# Tuning a minibinder against RuvA

The target is the Holliday junction branch migration complex subunit RuvA from *Leptospira biflexa* serovar Patoc.

Target sequence: MIASLRGKLLQLEIDRLVVEVSGVGYEVMIPFPLHLECKDKLNTEIYIHTFHSITDRGQRLFGFGSKKDRESFELIKSLHGIGELTALKILSFFQADDLYQIAKADDKKTLEKIPKVKGKTSEKILFEIKQNLKKFEMFLNEGTTESSFVDRETDLATLALIQLGFDEKSATKQVADAKKLNPGLSASDIVKQVITGTR

Starting binder sequence: GRERERRRIKRELRRLQRLIGRLVDEYREFLENGGGMDGEEFEREKAEWESVIEMLEGAYMRLRRRYDRLQ

The two are predicted to dock like this:
């Protein structure tokens, strides 16, 4: 069982990478946060924690930037009816503490912000997390005391604009103006519209 | 303090990661389904998507470096 890889990053794609260890290239499926962290590391040495999936149908490696992230993958994958690729997709958008808060608040809408996770699929995921809240609590080492992790589209857009250099007042106004004209805009639509200068 | 600031930045990094991930997924769908636009309009929209994603990835990396400096 392969538990980690240290080697040269040869290839990086949205959902996978190749790491070379002593002349051997290992293909590893990865969550988006790891992809983002690796973007400036092509042809440099990286270290990743792996989950080695061995089934009757073959073998696959899943990779994570920390032991905690790998353990989160194992936790989510342990839920009934949730497979490895689904667990990886969930972790591309939410960590275990986020999922715990989403489930406690019964916040289906936040969970459905994961691409292609809607309807019966999102209900199933919510149900499984709720049935396993104790498992999540034990994994998190203590209950979360922070406020509900609810991302309104306007709050997320405002954060993005602030990180792009807008002051808080300007970011808030730009988001409000965009939403006033088109109340249904997503955070990505708002940010695109503000940055590209739609009149 | 320093610890409170570090935790705040970590939450912001996670939120930004989610937004960028959604943008990248939407961009990939745009590339797959962009039929129906004329070639000039398609290239303009493509460039807009790419510019926004690149700017946000840059903002993420700057915020991540600030996070790392706070240890």
């Amino acid at each position: 069982m392969i538990a980690s890889l240290r080697g040269k990053l040869l290839q990086l794609e949205i959902d996978r990478l190749v790491v070379e260890v002593s002349g051997v290239g290992y293909e590893v499926m990865i969550p988006f946060p790891l992809h983002l962290e690796c973007k400036d590391k092509l042809n440099t040495e990286i270290y990743i924690h792996t989950f080695h999936s061995i089934t009757d149908r073959g073998q696959r490696l899943f990779g994570f930037g920390s032991k905690k992230d790998r353990e989160s993958f194992e936790l989510i994958k342990s839920l009934h009816g949730i497979g490895e690729l689904t667990a990886l997709k969930i972790l591309s958008f939410f960590q275990a503490d986020d999922l715990y808060q989403i489930a406690k608040a019964d916040d289906k809408k936040t969970l459905e912000k994961i691409p292609k996770v809607k309807g019966k699929t999102s209900e199933k995921i919510l149900f499984e997390i709720k049935q396993n809240l104790k498992k999540f609590e034990m994994f998190l080492n203590e209950g979360t005391t922070e406020s509900s992790f609810v991302d309104r589209e306007t709050d997320l857009a405002t954060l993005a604009l602030i990180q792009l250099g807008f002051d808080e007042k300007s970011a808030t106004k730009q988001v409000a103006d965009a939403k006033k004209l088109n109340p249904g805009l997503s955070a990505s639509d708002i940010v695109k519209q503000v940055i590209t200068g739609t009149r | 303090g320093r610890e409170r600031e570090r935790r705040r930045i970590k939450r912001e990094l996670r939120r930004l990661q989610r937004l960028i991930g959604r943008l990248v997924d939407e961009y990939r769908e745009f590339l797959e389904n962009g039929g129906g636009m004329d070639g000039e309009e398609f290239e303009r929209e493509k460039a807009e998507w790419e510019s926004v994603i690149e700017m946000l990835e840059g903002a993420y990396m700057r915020l991540r470096r600030r996070y790392d400096r706070l240890q």

All the structures and binding outcomes here come from computation, and none has been measured.

## Helix 1 beside target Phe32 and Phe93

Trial 1 changes binder glutamine 17 to arginine and glycine 21 to leucine. Gln17 rests on target Pro33 and Leu36, while Gly21 only grazes target Phe32 and Phe93. Predicted affinity is about the same, so the starting design remains the parent sequence, on which the next trial builds. Arg17 adds target Phe32, and Leu21 reaches target Phe32, Ser92 and Phe93, but the extra packing brings no net gain.

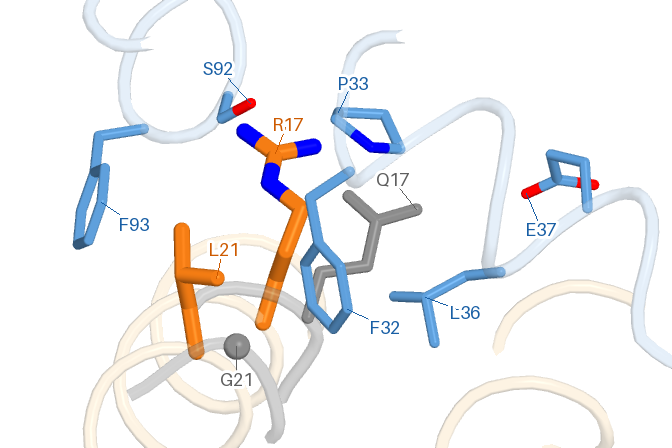
Glutamine 17 to arginine and glycine 21 to leucine, with old side chains gray, new ones orange, and target residues including Phe32, Leu36 and Phe93 blue. Throughout, dashed lines are the polar contacts of just the one model drawn; the text counts only contacts that most of the models share.

Trial 2 combines glycine 21 to leucine with aspartate 25 to tyrosine and, on helix 2, methionine 61 to tyrosine. Asp25 lies against target Pro115, while Gly21 and Met61 make only glancing contact. Predicted affinity is much higher, and this becomes the parent sequence. Leu21 covers target Phe32, Ser92 and Phe93, and Tyr25 spans target Phe93 and Pro115. Tyr61 meets target Leu36 and Lys39 and hydrogen-bonds to the Leu36 backbone. Burying more nonpolar surface probably helps, though no single change can take the credit.

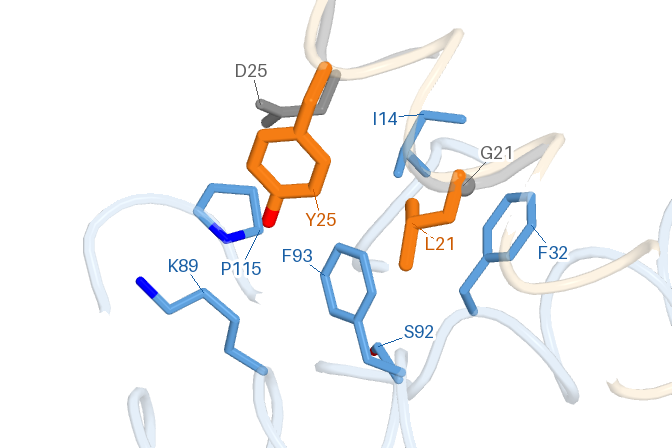
Glycine 21 to leucine and aspartate 25 to tyrosine, with target Phe32, Ser92, Phe93 and Pro115.

## Around the binder's loop

Trial 3 changes tyrosine 27 to phenylalanine, late in helix 1, and glycine 34 to serine, in the loop. Neither original residue holds a lasting contact with the target. Predicted affinity hardly moves, and the parent sequence stays. The replacements do not engage the target either, which likely explains the result.

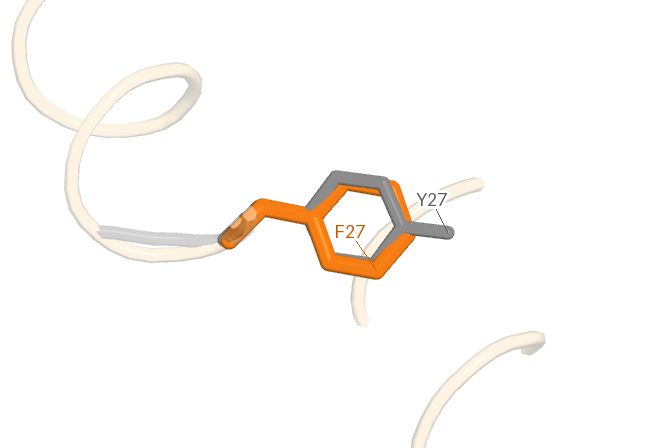
Tyrosine 27 to phenylalanine, with no target residue near enough to draw.

## Charged positions on helix 2

Trial 4 changes glutamate 48 to aspartate and arginine 64 to lysine. Glu48 forms a salt bridge with target Lys192 and touches Thr196, and Arg64 pairs with target Glu37. With predicted affinity essentially level, neither change is kept. Asp48 retains Thr196 and pairs with target Arg199 instead, while Lys64 scarcely reaches Glu37. The original salt bridges seem replaceable.

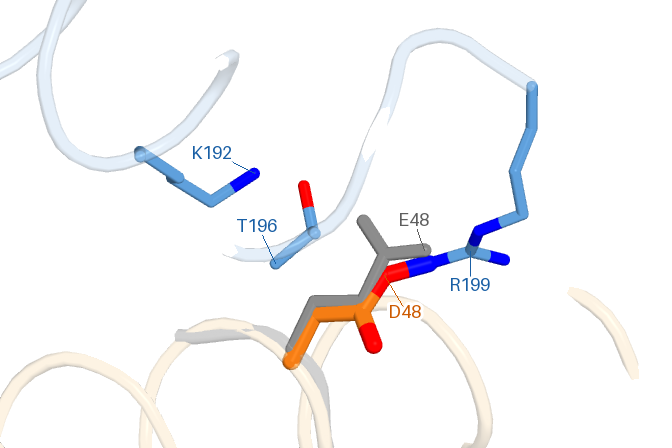
Glutamate 48 to aspartate, with target Lys192, Thr196 and Arg199.

Trial 5 pairs glutamate 48 to aspartate with tryptophan 49 to phenylalanine. Both original residues contact target Lys192, one by charge and one by packing. Predicted affinity is similar, and the parent sequence stands. Asp48 again pairs with target Arg199, and Phe49 still leans on Lys192, suggesting that a smaller ring can serve here.

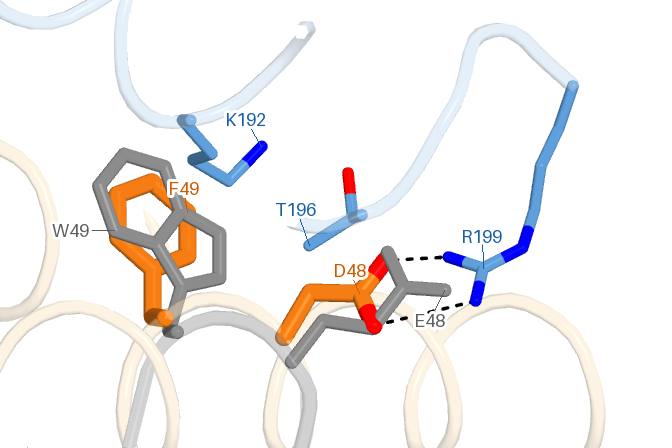
Glutamate 48 to aspartate and tryptophan 49 to phenylalanine, beside target Lys192, Thr196 and Arg199.

Trial 6 changes glutamate 48 to aspartate and glutamate 57 to isoleucine. These glutamates pair with target Lys192 and Lys39, respectively. There is no real shift in predicted affinity, and nothing is carried forward. Asp48 touches target Thr196 and Ile57 lies along Lys39, with both salt bridges gone. Surface charge pairs often contribute little because water competes for them, which may apply here.

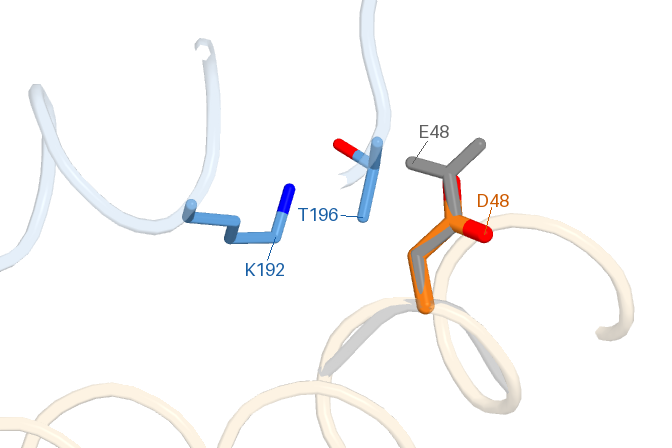
Glutamate 48 to aspartate, next to target Lys192 and Thr196.

## The arginines of helix 1

Trial 7 changes arginine 14 to tryptophan and, on helix 2, methionine 55 to alanine. Arg14 hydrogen-bonds to target Gln95 and pairs with Asp97 and Asp98, while Met55 sits on target Leu164 and Ile195. Predicted affinity holds steady, and the parent sequence is retained. Trp14 lies against target Pro33 and Gln95, and Ala55 only brushes Leu164. The ring's packing may offset the losses, but the effects cannot be separated.

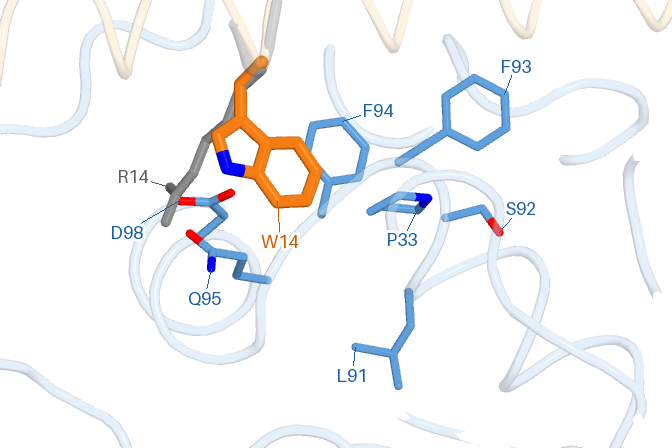
Arginine 14 to tryptophan, among target residues including Pro33, Gln95 and Asp98.

Trial 8 changes glutamine 17 to alanine, arginine 18 to leucine and, on helix 2, tyrosine 60 to valine. Gln17 and Tyr60 both touch target Leu36, while Arg18 lies over target Phe93 and Phe94 and pairs with Asp98. Predicted affinity is much lower, and the changes are dropped. Ala17 nearly loses contact, Leu18 meets target Phe93 and Phe149 with no salt bridge, and Val60 still reaches Leu36. Shrinking three side chains while removing a charge plausibly costs too much, though each one's share is unknown.

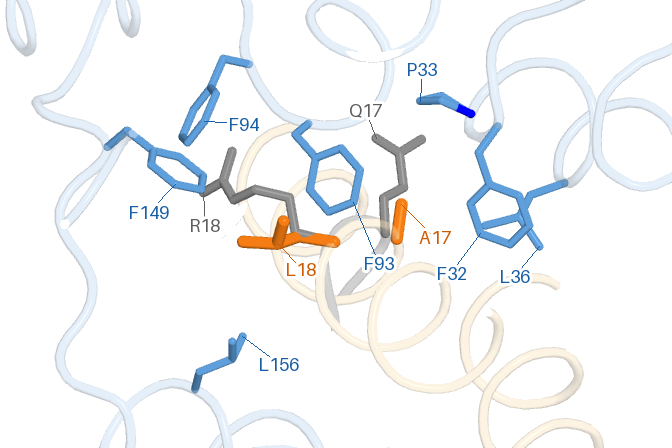
Arginine 18 to leucine and glutamine 17 to alanine, with target Pro33, Leu36, Phe93, Phe94 and Phe149.

## Around target Leu36

Trial 9 changes glutamine 17 to arginine and tyrosine 61 to methionine. Gln17 touches target Pro33 and Leu36, and Tyr61 contacts target Lys39 and Leu36, including its backbone. The result is little difference in predicted affinity, so the parent sequence stays. Arg17 adds target Phe32, whereas Met61 gives up the hydrogen bond and most of the packing. Either Tyr61 is dispensable or Arg17 compensates for its loss.

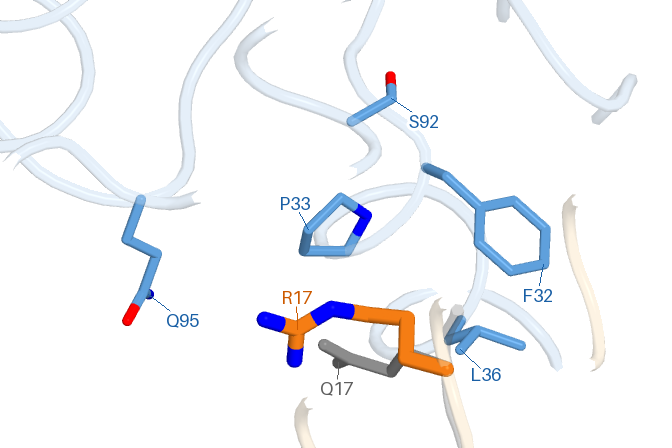
Glutamine 17 to arginine, near target Phe32, Pro33 and Leu36.

Trial 10 changes valine 52 to threonine and tyrosine 61 to histidine, both on helix 2. Val52 nestles against target Lys192 and Ile195, and Tyr61 against target Leu36 and Lys39. Predicted affinity is lower, and both are discarded. Thr52 loses Ile195, while His61 keeps the backbone hydrogen bond without the packing. Added polarity at either nonpolar contact could be responsible.

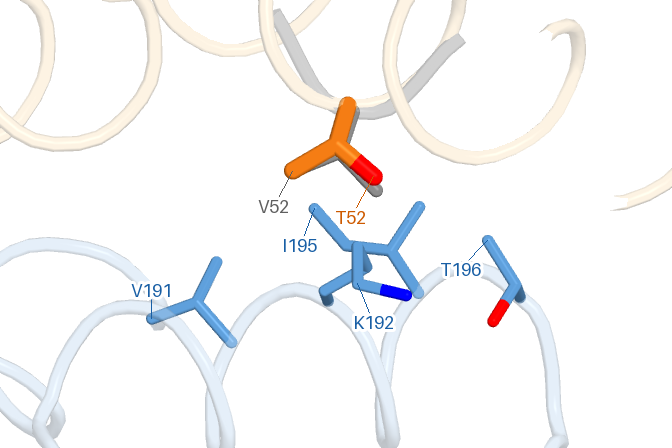
Valine 52 to threonine, with target Val191, Lys192, Ile195 and Thr196.

Trial 11 changes alanine 47 to serine and tyrosine 61 to asparagine. Ala47, on helix 2, has no consistent partner, unlike Tyr61 at target Leu36 and Lys39. The pair lowers predicted affinity and is not kept. Ser47 stays out of contact, and Asn61 only skims the target. Position 61 is the likelier cause, perhaps suiting tyrosine or methionine better than a short polar residue, although serine may also weaken the helix.

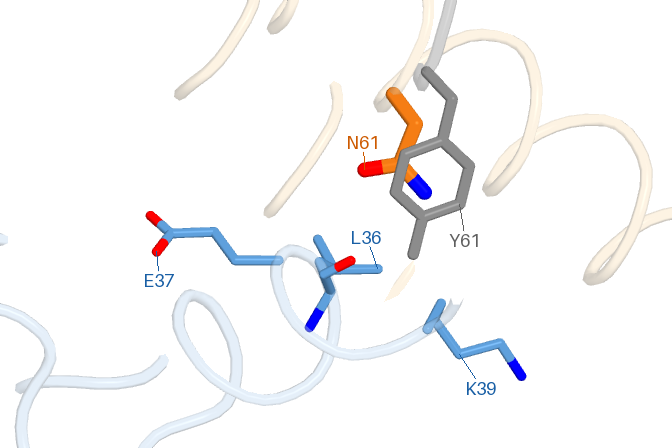
Tyrosine 61 to asparagine, beside target Leu36, Glu37 and Lys39.

## Helix 2 near target Lys192, with changes elsewhere

Trial 12 changes valine 24 to aspartate and glutamate 48 to phenylalanine. Val24, on helix 1, touches target Ile14, and Glu48 contacts target Lys192 and Thr196. Predicted affinity comes out far lower, leaving the parent sequence in place. Phe48 spreads over target Lys192, Ile195 and Thr196, while Asp24 remains against Ile14. Pressing a charge onto a nonpolar side chain is a likely penalty, but the phenylalanine cannot be ruled out.

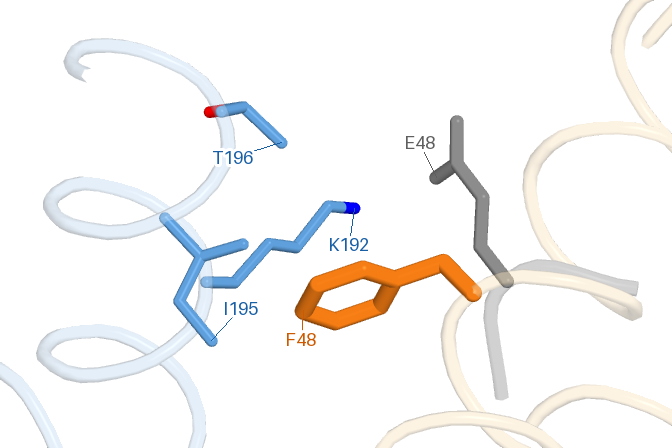
Glutamate 48 to phenylalanine, with target Lys192, Ile195 and Thr196.

Trial 13 combines glutamine 17 to arginine with glutamate 48 to aspartate. Gln17 rests on target Pro33 and Leu36, and Glu48 pairs with target Lys192. Predicted affinity is slightly higher, and both changes enter the parent sequence. Arg17 extends to target Phe32, and Asp48 keeps only target Thr196. The added packing may help, but each change has appeared in neutral trials, and the contacts do not explain why this pairing gains.

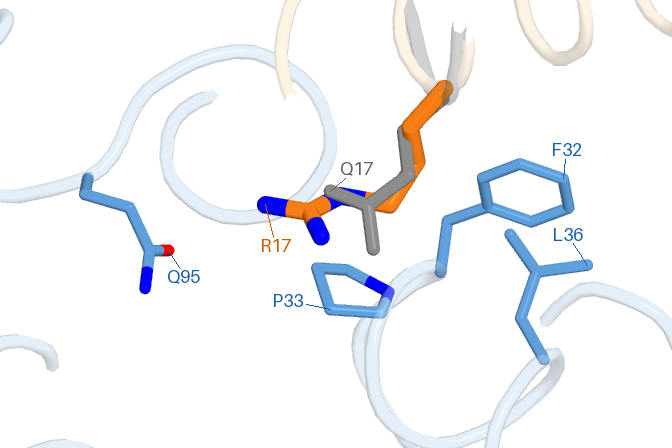
Glutamine 17 to arginine, with target Phe32, Pro33, Leu36 and Gln95.

Trial 14 changes glycine 35 to alanine and tryptophan 49 to phenylalanine. Gly35 sits in the loop without a regular target partner, and Trp49 leans on target Lys192. Predicted affinity is lower, so neither is adopted. Ala35 gains no contact and Phe49 keeps Lys192, leaving no clear explanation at these sites. Since Phe49 is tolerated in trial 5, the loop may need a backbone shape that glycine adopts more easily.

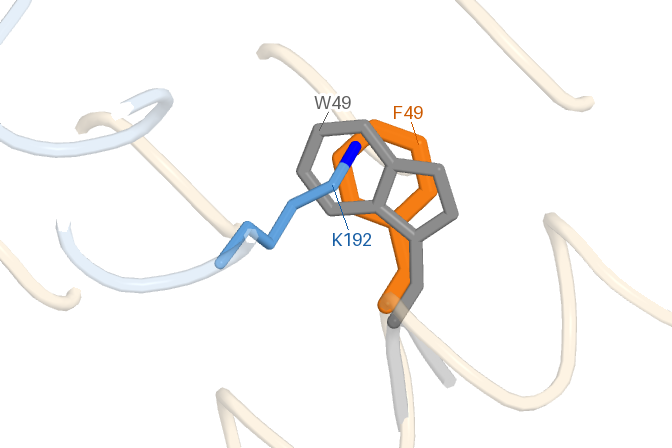
Tryptophan 49 to phenylalanine, beside target Lys192.

## Helix 2 beside target Glu37 and Lys39

Trial 15 changes glycine 34 to serine and arginine 64 to lysine. Gly34 has no stable contact, and in this parent sequence Arg64 only grazes target Glu37. Predicted affinity is effectively unchanged, and the changes are set aside. Neither new residue holds on to the target, so there is probably little to gain or lose.

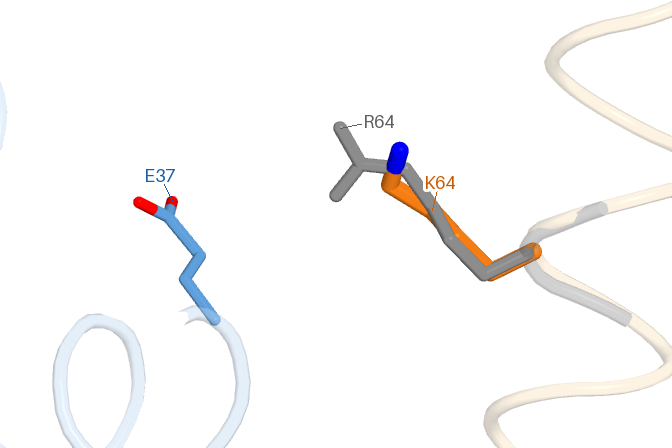
Arginine 64 to lysine, with target Glu37.

Trial 16 changes glutamate 57 to lysine and arginine 64 to lysine. Glu57 touches target Leu36 and pairs with Lys39, while Arg64 is at the fringe of target Glu37. Predicted affinity edges higher, making this the parent sequence. Lys57 only brushes target His35 and Leu36, and Lys64 remains marginal. Lys64 has appeared in neutral trials, which points tentatively to position 57, but the reduced contacts do not account for the gain.

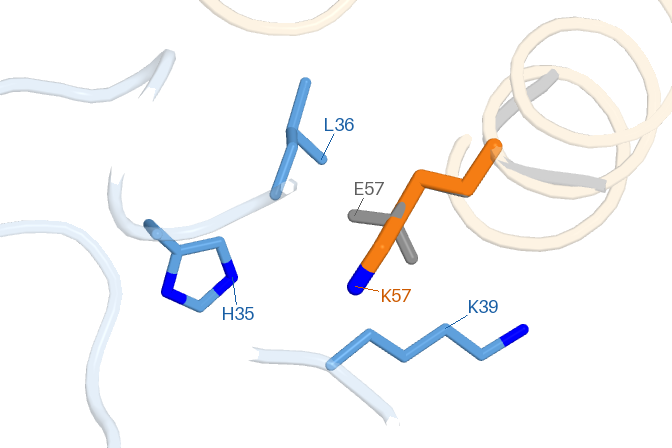
Glutamate 57 to lysine, near target His35, Leu36 and Lys39.

## Helix 1 near target Ile14 and Lys113

Trial 17 changes valine 24 to isoleucine and methionine 55 to lysine. Val24 meets target Ile14, and Met55 covers target Leu164 and Ile195. Predicted affinity stays about level, and the parent sequence is kept. Ile24 adds target Phe32, while Lys55 largely withdraws from its nonpolar partners. A gain and a loss may cancel, or both may be minor.

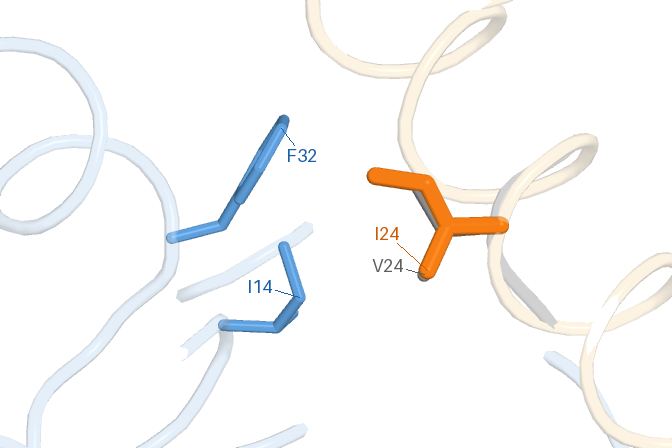
Valine 24 to isoleucine, with target Ile14 and Phe32.

Trial 18 changes arginine 17 to glutamine, arginine 22 to isoleucine and tryptophan 49 to phenylalanine. Arg17 contacts target Phe32, Pro33 and Leu36, and Trp49 contacts target Lys192. Arg22 touches target Phe93 and pairs with Glu153, but lies near the target's positive Lys113. Predicted affinity is comparable, and none is kept. Gln17 loses Phe32, Ile22 makes little contact, and Phe49 retains Lys192. Relief of charge repulsion may balance the lost interactions.

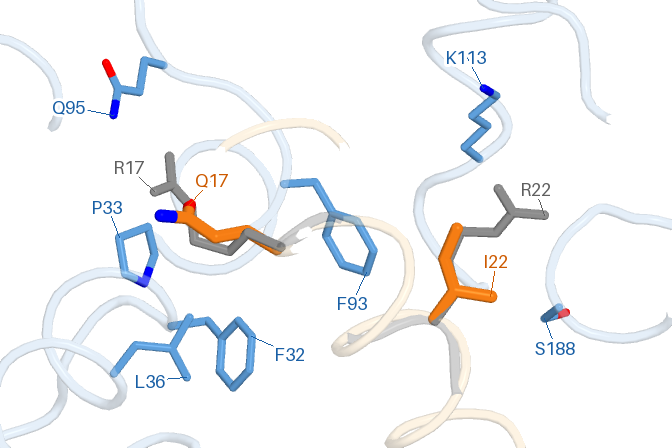
Arginine 17 to glutamine and arginine 22 to isoleucine, with target Phe32, Pro33, Leu36, Phe93 and Lys113.

## The whole interface

The best design comes from trial 16, with much higher predicted affinity than the start. It carries Leu21, Tyr25 and Tyr61 from trial 2, Arg17 and Asp48 from trial 13, and Lys57 and Lys64 from trial 16.

Final binder sequence: GRERERRRIKRELRRLRRLILRLVYEYREFLENGGGMDGEEFEREKADWESVIEMLKGAYYRLKRRYDRLQ

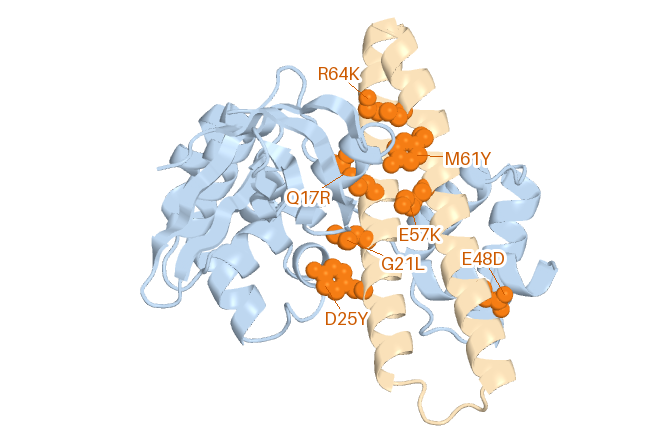
The final complex, with the target pale blue, the binder pale orange, and side chains that differ from the start as orange spheres.

The predictions favor a binder that covers the target's nonpolar surface around Phe32, Leu36, Phe93 and Pro115. The largest gain comes with leucine at binder position 21 and tyrosines at 25 and 61, introduced together. Long side chains at 17 and 18 and tyrosine at 60 are also favored as a group, with Arg18 supplying both packing and a salt bridge to target Asp98.

Elsewhere on the binder, the predictions suit valine or isoleucine at 24, an aromatic ring at 49 and valine at 52. Binder Leu16, Leu19, Ile20, Leu23 and Leu56 provide further modelled packing, although no trial changes them. The salt bridges from binder positions 14, 22, 48, 57 and 64 appear more negotiable, as does the methionine at 55.

The combinations to avoid, by these predictions, shrink binder positions 17, 18 and 60 together, put aspartate at 24 with phenylalanine at 48, or include histidine or asparagine at 61, threonine at 52 or alanine at loop position 35. Each warning comes from changes made together, so it is firmer for the combination than for any one residue.